# A nanobody against an archaeal ribonuclease P protein

The surface this nanobody covers combines helix, strand and loop, with aromatic side chains set among polar and charged ones. It belongs to ribonuclease P protein component 2 from an unclassified Candidatus Nanohaloarchaea organism.

Target sequence: MKPLPPSIREKKRYLKFKVHAERDVEFGEIADAIWNSSLNYLGSKKTGEANHWLIKNQFDKDRQTGIIKVERSLLDDFRSSIALIDEIGDKNGFIEIQRVSGSIKKLKNDS

Starting nanobody: EVQLVESGGGVVQPGGSLRLSCVASRITISGNIMAWYRQTPGNQRDWLATILASGSTVYADSVKGRFTVSRDNAKNTVYLQMNSLRPEDTALYYCRDDAYDYWGQGTLVTVSS

Here is the predicted structure of the unmutated complex.
Amino acid sequence: MKPLPPSIREKKRYLKFKVHAERDVEFGEIADAIWNSSLNYLGSKKTGEANHWLIKNQFDKDRQTGIIKVERSLLDDFRSSIALIDEIGDKNGFIEIQRVSGSIKKLKNDS
Amino acid sequence: EVQLVESGGGVVQPGGSLRLSCVASRITISGNIMAWYRQTPGNQRDWLATILASGSTVYADSVKGRFTVSRDNAKNTVYLQMNSLRPEDTALYYCRDDAYDYWGQGTLVTVSS
Repeated sequence: MKPLPPSIREKKRYLKFKVHAERDVEFGEIADAIWNSSLNYLGSKKTGEANHWLIKNQFDKDRQTGIIKVERSLLDDFRSSIALIDEIGDKNGFIEIQRVSGSIKKLKNDS
Repeated sequence: EVQLVESGGGVVQPGGSLRLSCVASRITISGNIMAWYRQTPGNQRDWLATILASGSTVYADSVKGRFTVSRDNAKNTVYLQMNSLRPEDTALYYCRDDAYDYWGQGTLVTVSS
């Protein structure tokens, strides 16, 4: 049985987010917070199914905004895990989901 | 274009060890989030381990203590050291690059006596 071609992908959603924390945070600190919350809330199986990607080249350190890609079927579960974040980089902070779209282009224009 | 090539798979007896490699081309993996997954036929991919941009590592409960993910920036390569292998670790193993949402073709690991 041959594997599926890379071009046949699960339906996906993009989340535009803004970080609100006691200080500006680095990309890696946000990534750590998201990964840890997803594992704690969803467990290993759903975290893998969500297939989330924090898109590095879309992170704006000055504005503290970025974009996450996630599988559509796990969008609501993943959003819930994001909502549970209350610390980023050992400081108080949370992540506001500003907009959800099936098109990354719509989100890039709102930076 | 961007390619991730997994290697190091093979047939090994229970309790054995393997080290998988994921070599990236056309991108630099330094500072990227890289992850390992595995898949059995007819099933979804299971997440195993991630090395974060900071260099911190996180693991699925099923492999914690047995698997170690690491990165060699000079070789543009991510590794998965697999110890104490069990028959249920038999699967096609994939690496993933966060920045480009790419998957490799996979490398097969068979744990069987």

All structures here are computed, and every effect on binding is a judgment drawn from the predicted interface, with nothing measured. Residues are numbered sequentially along each chain, without an antibody numbering scheme.

At the outset, the binder's Trp47, Thr50, Leu52 and Val58 gather around the target's helical Trp35. In CDR1, Ile33 touches target Phe27 and Ala31, while CDR3 reaches target Asn51, Trp53 and Lys69. Each variant is built on, and compared with, the best design so far, called the incumbent. All mutations are in the binder.

## Ser54Asn + Arg96Tyr

This variant is predicted to bind much worse than the starting design. Ser54 in CDR2 only grazes target Asp32, whereas Arg96 in CDR3 hydrogen-bonds to target Asn51 and rests against Trp53. Tyrosine lacks arginine's flexibility and charge, but the variant cannot be placed reliably, and either mutation could be responsible.

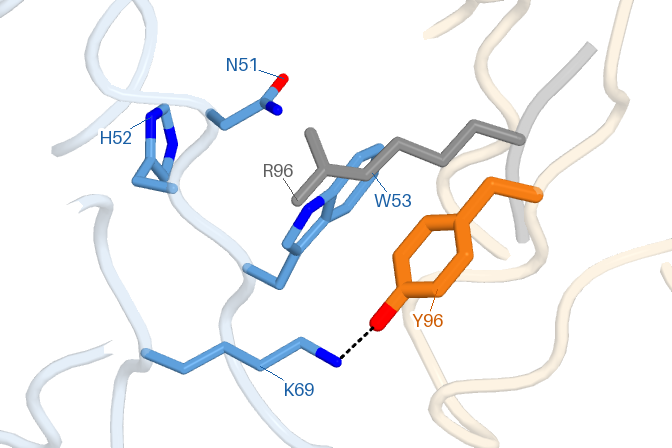
Arg96Tyr near target Asn51, His52, Trp53 and Lys69, with the old side chain gray, the new one orange and target residues blue. Each close-up shows one of several predicted models, with close polar atoms joined by dashes; some don't hold up in repeat predictions, and the text doesn't count them.

## Val58Glu

The mutation is computed to be strongly unfavorable, and no dependable pose emerges. In the incumbent, Val58 of CDR2 lies against target Trp35. Glutamate brings a carboxylate to this nonpolar contact, where shedding its water would probably be costly.

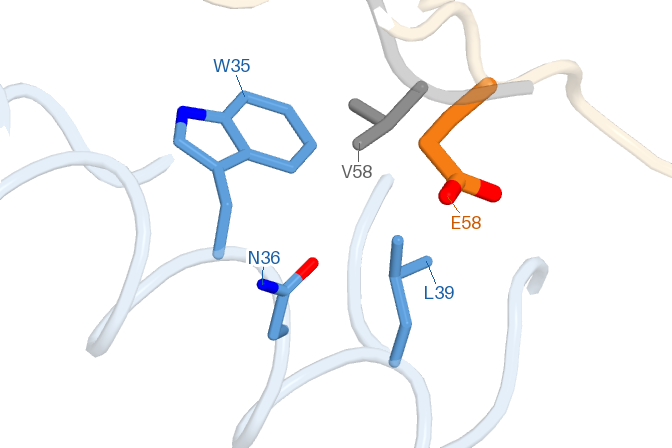
Val58Glu beside target Trp35, Asn36 and Leu39.

## Gly31Asp + Leu52Pro

Together these are predicted to be severely damaging, leaving the docking uncertain. The backbone of Gly31 in CDR1 hydrogen-bonds to target Lys56, and Leu52 in CDR2 covers target Asp32 and Trp35. Aspartate restricts the backbone more than glycine, while proline shortens the side chain and removes an amide hydrogen, so either could disturb its loop.

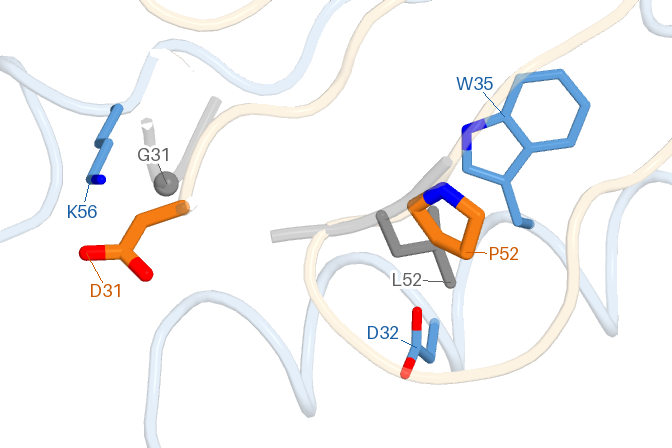
Leu52Pro and Gly31Asp with target Asp32, Trp35 and Lys56.

## Thr50Ala + Ser54Leu

This pair is predicted to bind better and becomes the incumbent. Ala50 in CDR2 gives up threonine's contact with target Trp35. Leu54 lies against target Asp32, which serine hardly reached, and hydrogen-bonds to it through the backbone.

The pose also shifts. Binder Ile33 and Ala53 leave target Phe27, gaining Trp35 and Gly28 respectively, and binder Asn32 replaces Gly31 as the hydrogen-bond partner of target Lys56. The benefit may come from this reseating as a whole and cannot be assigned to one mutation.

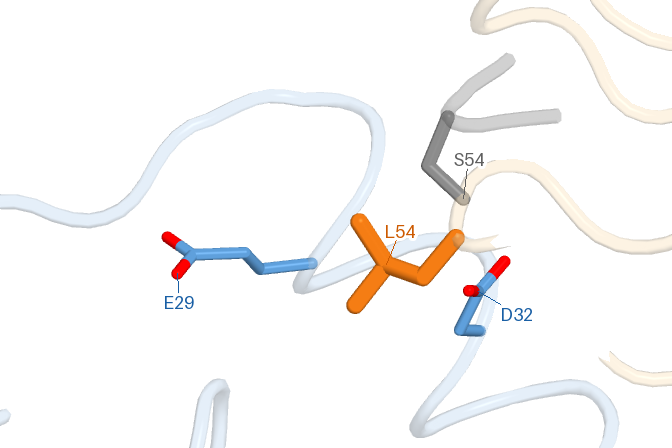
Ser54Leu next to target Glu29 and Asp32.

## Leu54Tyr + Arg96Asn

Predicted binding is much worse. Tyr54 settles against target Gly28 and Glu29, abandoning leucine's packing and backbone bond at Asp32. Arg96 only brushes the target in the incumbent, and the shorter Asn96 makes no lasting contact. Binder Trp47 gains target Gly48, but binder Asp98 loses its hydrogen bond to Trp35. These losses plausibly matter, though neither mutation is tested alone.

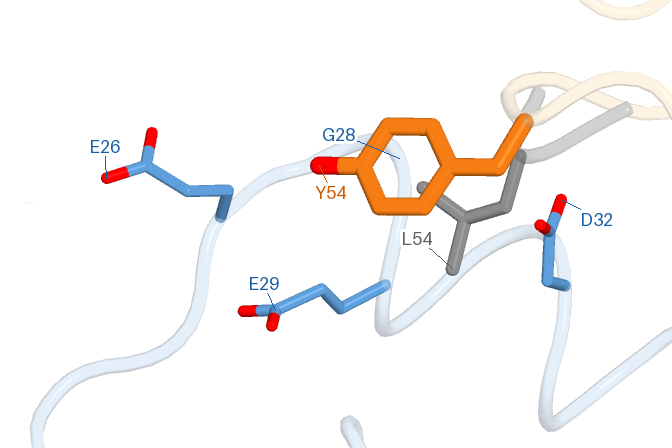
Leu54Tyr among target Glu26, Gly28, Glu29 and Asp32.

## Asp98Asn + Asp101Glu

Although conservative, these CDR3 mutations are computed to be highly unfavorable together. In the incumbent, Asp98 packs against and hydrogen-bonds to target Trp35, and its backbone bonds to Trp53. Asp101 touches target Trp53 and forms a salt bridge with Lys69. One mutation removes a charge and the other extends one farther from the backbone; without a trustworthy pose, the cause stays open.

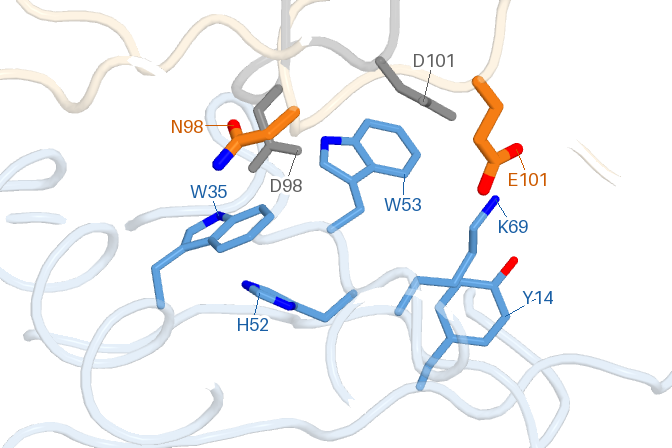
Asp98Asn and Asp101Glu, with the variant laid onto the earlier design's pose, near target Tyr14, Trp35, His52, Trp53 and Lys69.

## Asn32Thr + Tyr100Thr

The variant is predicted to bind far worse. Both original residues engage target Lys56, Asn32 of CDR1 by a hydrogen bond and Tyr100 of CDR3 by packing. Thr32 scarcely reaches the lysine, and Thr100 only skims target Trp53.

Binder Ala99 also loses its contact with target Phe27 and its backbone pairing with Lys56, and the bond from binder Asp98 to Trp35 disappears. A new contact between binder Ala50 and Trp35 apparently cannot offset the loosening of CDR3.

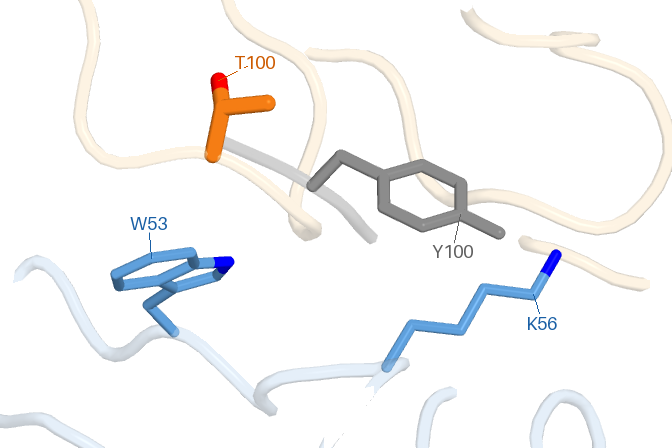
Tyr100Thr beside target Trp53 and Lys56.

## Leu54Arg + Tyr100Gly

This combination is predicted to be very damaging, and its placement is unresolved. Arginine might seem suited to target Asp32, but it replaces a leucine already fitted against that residue. Glycine removes the ring that meets target Lys56 and makes CDR3 more flexible. Their separate costs are unknown.

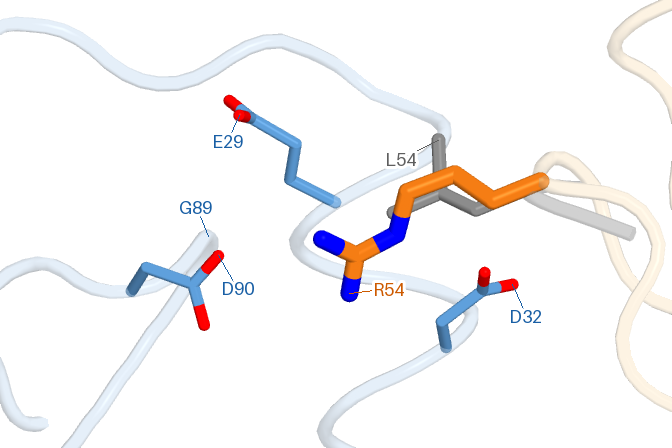
Leu54Arg, with the variant laid onto the earlier design's pose, near target Glu29, Asp32, Gly89 and Asp90.

## Ala53Asn + Tyr100Val

A large loss of binding is predicted, with no convincing complex. Ala53 in CDR2 sits against target Gly28 and bonds to Asp32 through its backbone. A glycine lets the helix be approached closely, so asparagine may crowd this spot. Valine, meanwhile, lacks the reach of Tyr100 toward target Lys56, which could equally explain the result.

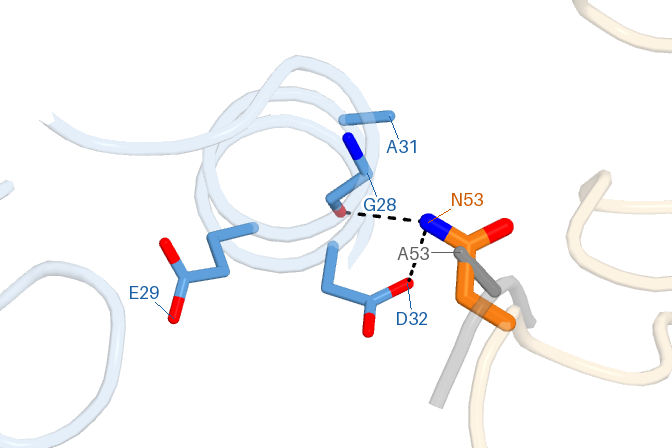
Ala53Asn facing target Gly28, Glu29, Ala31 and Asp32.

## Tyr100Gln

Made alone, this mutation is predicted to bind worse. Glutamine gives up the packing against target Lys56 and only just reaches Trp53. Binder Leu54 gains target Gly28, but binder Asp98 again loses its bond to Trp35. The aromatic ring probably offers the lysine a broad face and helps hold the rest of CDR3 in position.

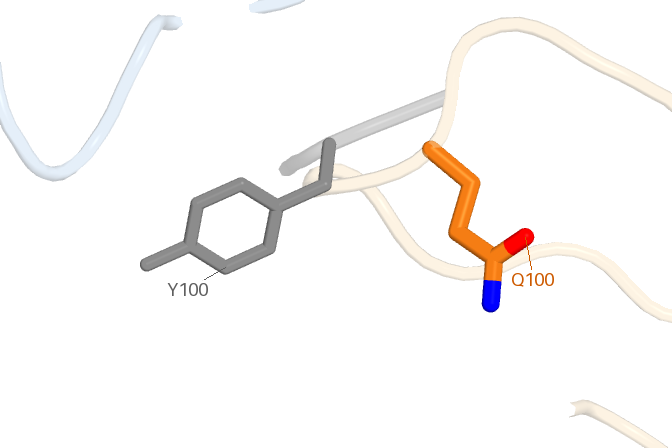
Tyr100Gln, with the old binder laid onto the new pose and no target residue close enough to be drawn.

## Leu54Asn

The substitution is computed to be strongly unfavorable, and the binder finds no reliable seat. Asparagine is close to leucine in size and could in principle hydrogen-bond to target Asp32. The result suggests that leucine's nonpolar packing serves this site better than an added polar group.

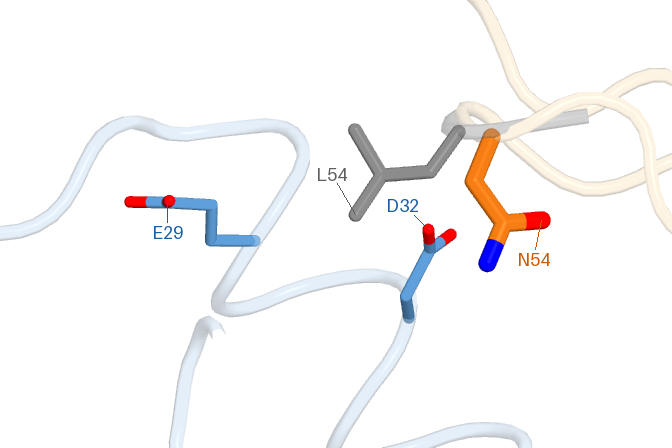
Leu54Asn next to target Glu29 and Asp32.

## Leu52Asn

This variant is predicted to bind much worse and yields no credible pose. Leu52 spans target Asp32 and Trp35, about a helical turn apart. An amide in its place would probably pay for being buried while covering the indole ring less well.

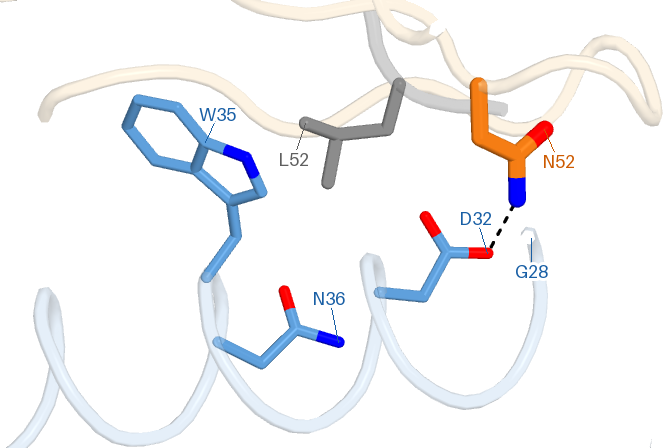
Leu52Asn near target Gly28, Asp32, Trp35 and Asn36.

## Asn32Asp

The mutation is predicted to be highly advantageous and is carried forward. The hydrogen bond from binder Asn32 to target Lys56 becomes a salt bridge, and binder Arg96 gains a hydrogen bond to the backbone of target His52. Aspartate keeps nearly the same shape while adding a complementary charge, which is the likely source of the gain.

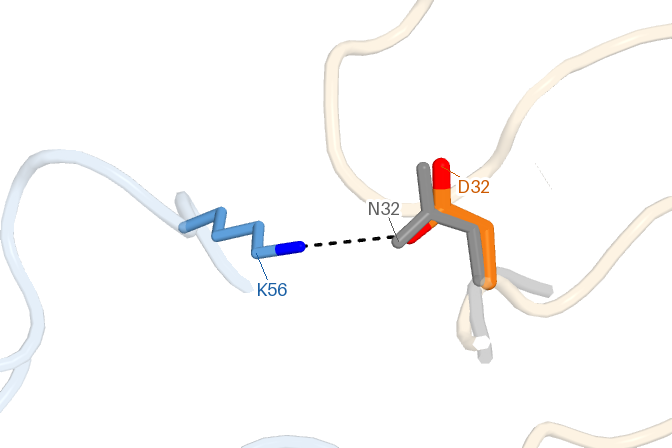
Asn32Asp opposite target Lys56.

## Tyr100Arg

Here the computed effect is strongly unfavorable. Arginine puts a positive charge close to target Lys56, where tyrosine provided neutral packing, so repulsion probably compounds the loss of the ring. Binder Arg96 gains a hydrogen bond to target Asn51 and binder Asp101 a salt bridge with Lys69, yet these do not rescue the variant.

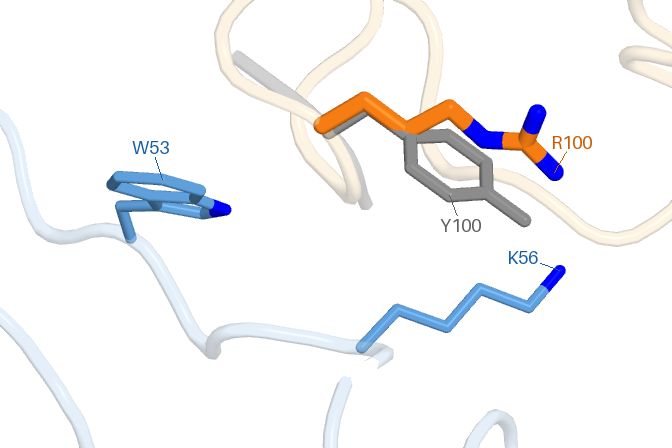
Tyr100Arg beside target Trp53 and Lys56.

## Ile33Val + Asp98Asn

The pair is predicted to bind better and becomes the new incumbent. The smaller Val33 keeps its contact with target Trp35 but releases Ala31. Asn98 retains the packing and hydrogen bond at Trp35, and exchanges the backbone bond to target Trp53 for a bond to the backbone of His52. Binder Arg96 adds a hydrogen bond to target Asn51.

Unlike aspartate, asparagine can donate a side-chain hydrogen bond, which may suit this site, though the credit cannot be divided. The earlier loss with Asp98Asn may therefore reflect Asp101Glu or the different background.

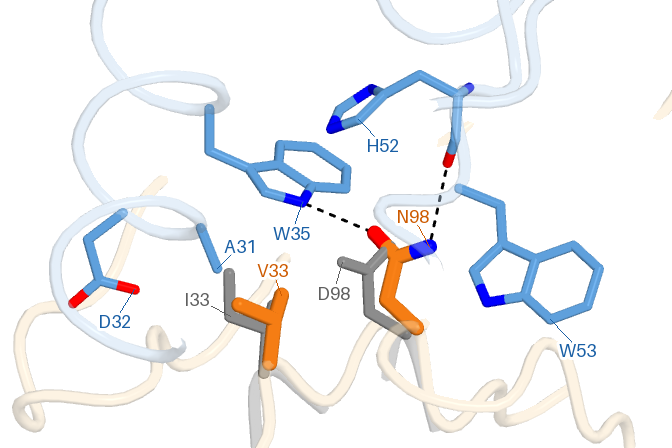
Asp98Asn and Ile33Val with target Ala31, Asp32, Trp35, His52 and Trp53.

## Leu52Val + Ala53Leu

These neighboring mutations are predicted to be severely damaging, and no firm pose results. Valine shortens the side chain covering target Asp32 and Trp35, while leucine adds bulk where Ala53 meets target Gly28. A gap at one position, crowding at the next, or both could unseat CDR2.

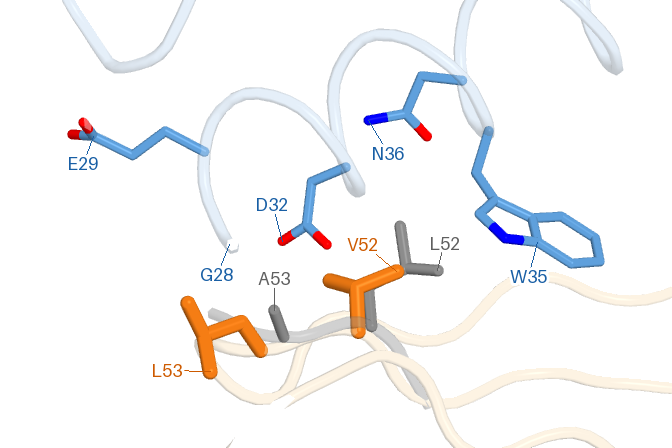
Ala53Leu and Leu52Val, with the variant laid onto the earlier design's pose, near target Gly28, Glu29, Asp32, Trp35 and Asn36.

## Val33Ile + Ala53Phe

This variant is predicted to bind far worse. Ile33 touches target Ala31 instead of Trp35. Phe53 preserves alanine's contact with target Gly28 and its backbone bond to Asp32, so its local contacts do not explain the decline.

Elsewhere, the salt bridge to target Lys56 breaks, binder Leu52 leaves target Asp32, and binder Asn98 no longer packs against Trp35. Framework residues Tyr37, Trp47 and Asp61 gain contacts with target Asn51, Gly48 and Ser44 respectively. The added bulk may tilt the nanobody toward its framework at the expense of its loops.

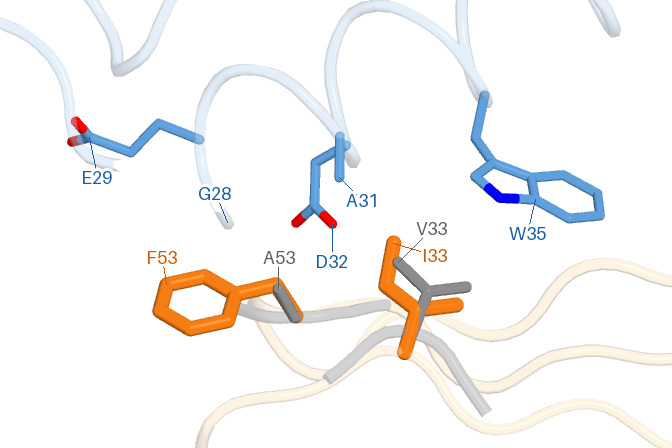
Ala53Phe and Val33Ile with target Gly28, Glu29, Ala31, Asp32 and Trp35.

## The best design and what the target favors

The best design carries Asn32Asp + Ile33Val + Thr50Ala + Ser54Leu + Asp98Asn. It is predicted to bind much better than the starting nanobody, and its interface is modelled with confidence.

Final nanobody: EVQLVESGGGVVQPGGSLRLSCVASRITISGDVMAWYRQTPGNQRDWLAAILALGSTVYADSVKGRFTVSRDNAKNTVYLQMNSLRPEDTALYYCRDNAYDYWGQGTLVTVSS

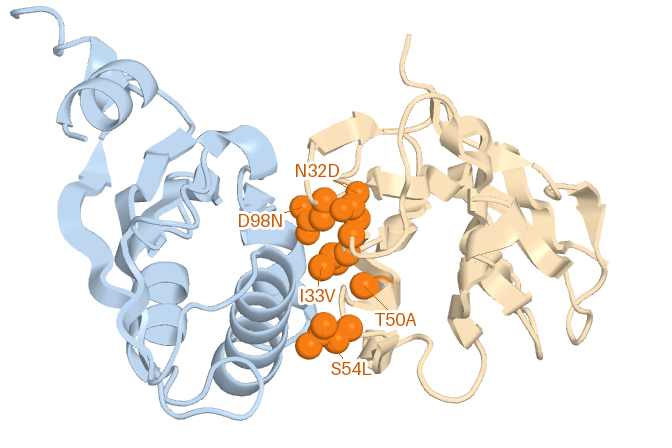
The final complex, with the target pale blue, the binder pale orange and the side chains that differ from the start as orange spheres.

The predictions favor a mostly nonpolar cover for the target's helical face. Binder Val33, Trp47 and Leu52 surround target Trp35, and Trp47 and Val58 meet Leu39. Leucine is preferred to asparagine at binder positions 52 and 54, even beside the acidic target Asp32, which takes its hydrogen bonds from the CDR2 backbone. A small residue appears best at binder position 53, opposite target Gly28, although larger ones appear only alongside other mutations.

At target Lys56, the predictions favor aspartate at binder position 32 for the salt bridge, tyrosine at 100 for packing, and backbone pairing through Ala99. Binder Arg96 and Asn98 supply hydrogen bonds around target Asn51 and His52, with Asn98 also holding Trp35.

The changes to avoid, on these predictions, are a positive charge beside target Lys56, loss of the ring at binder position 100, an acid at 58, and polar replacements for the CDR2 leucines. New peripheral contacts are not expected to repay the loss of those at target Asp32, Trp35 and Lys56.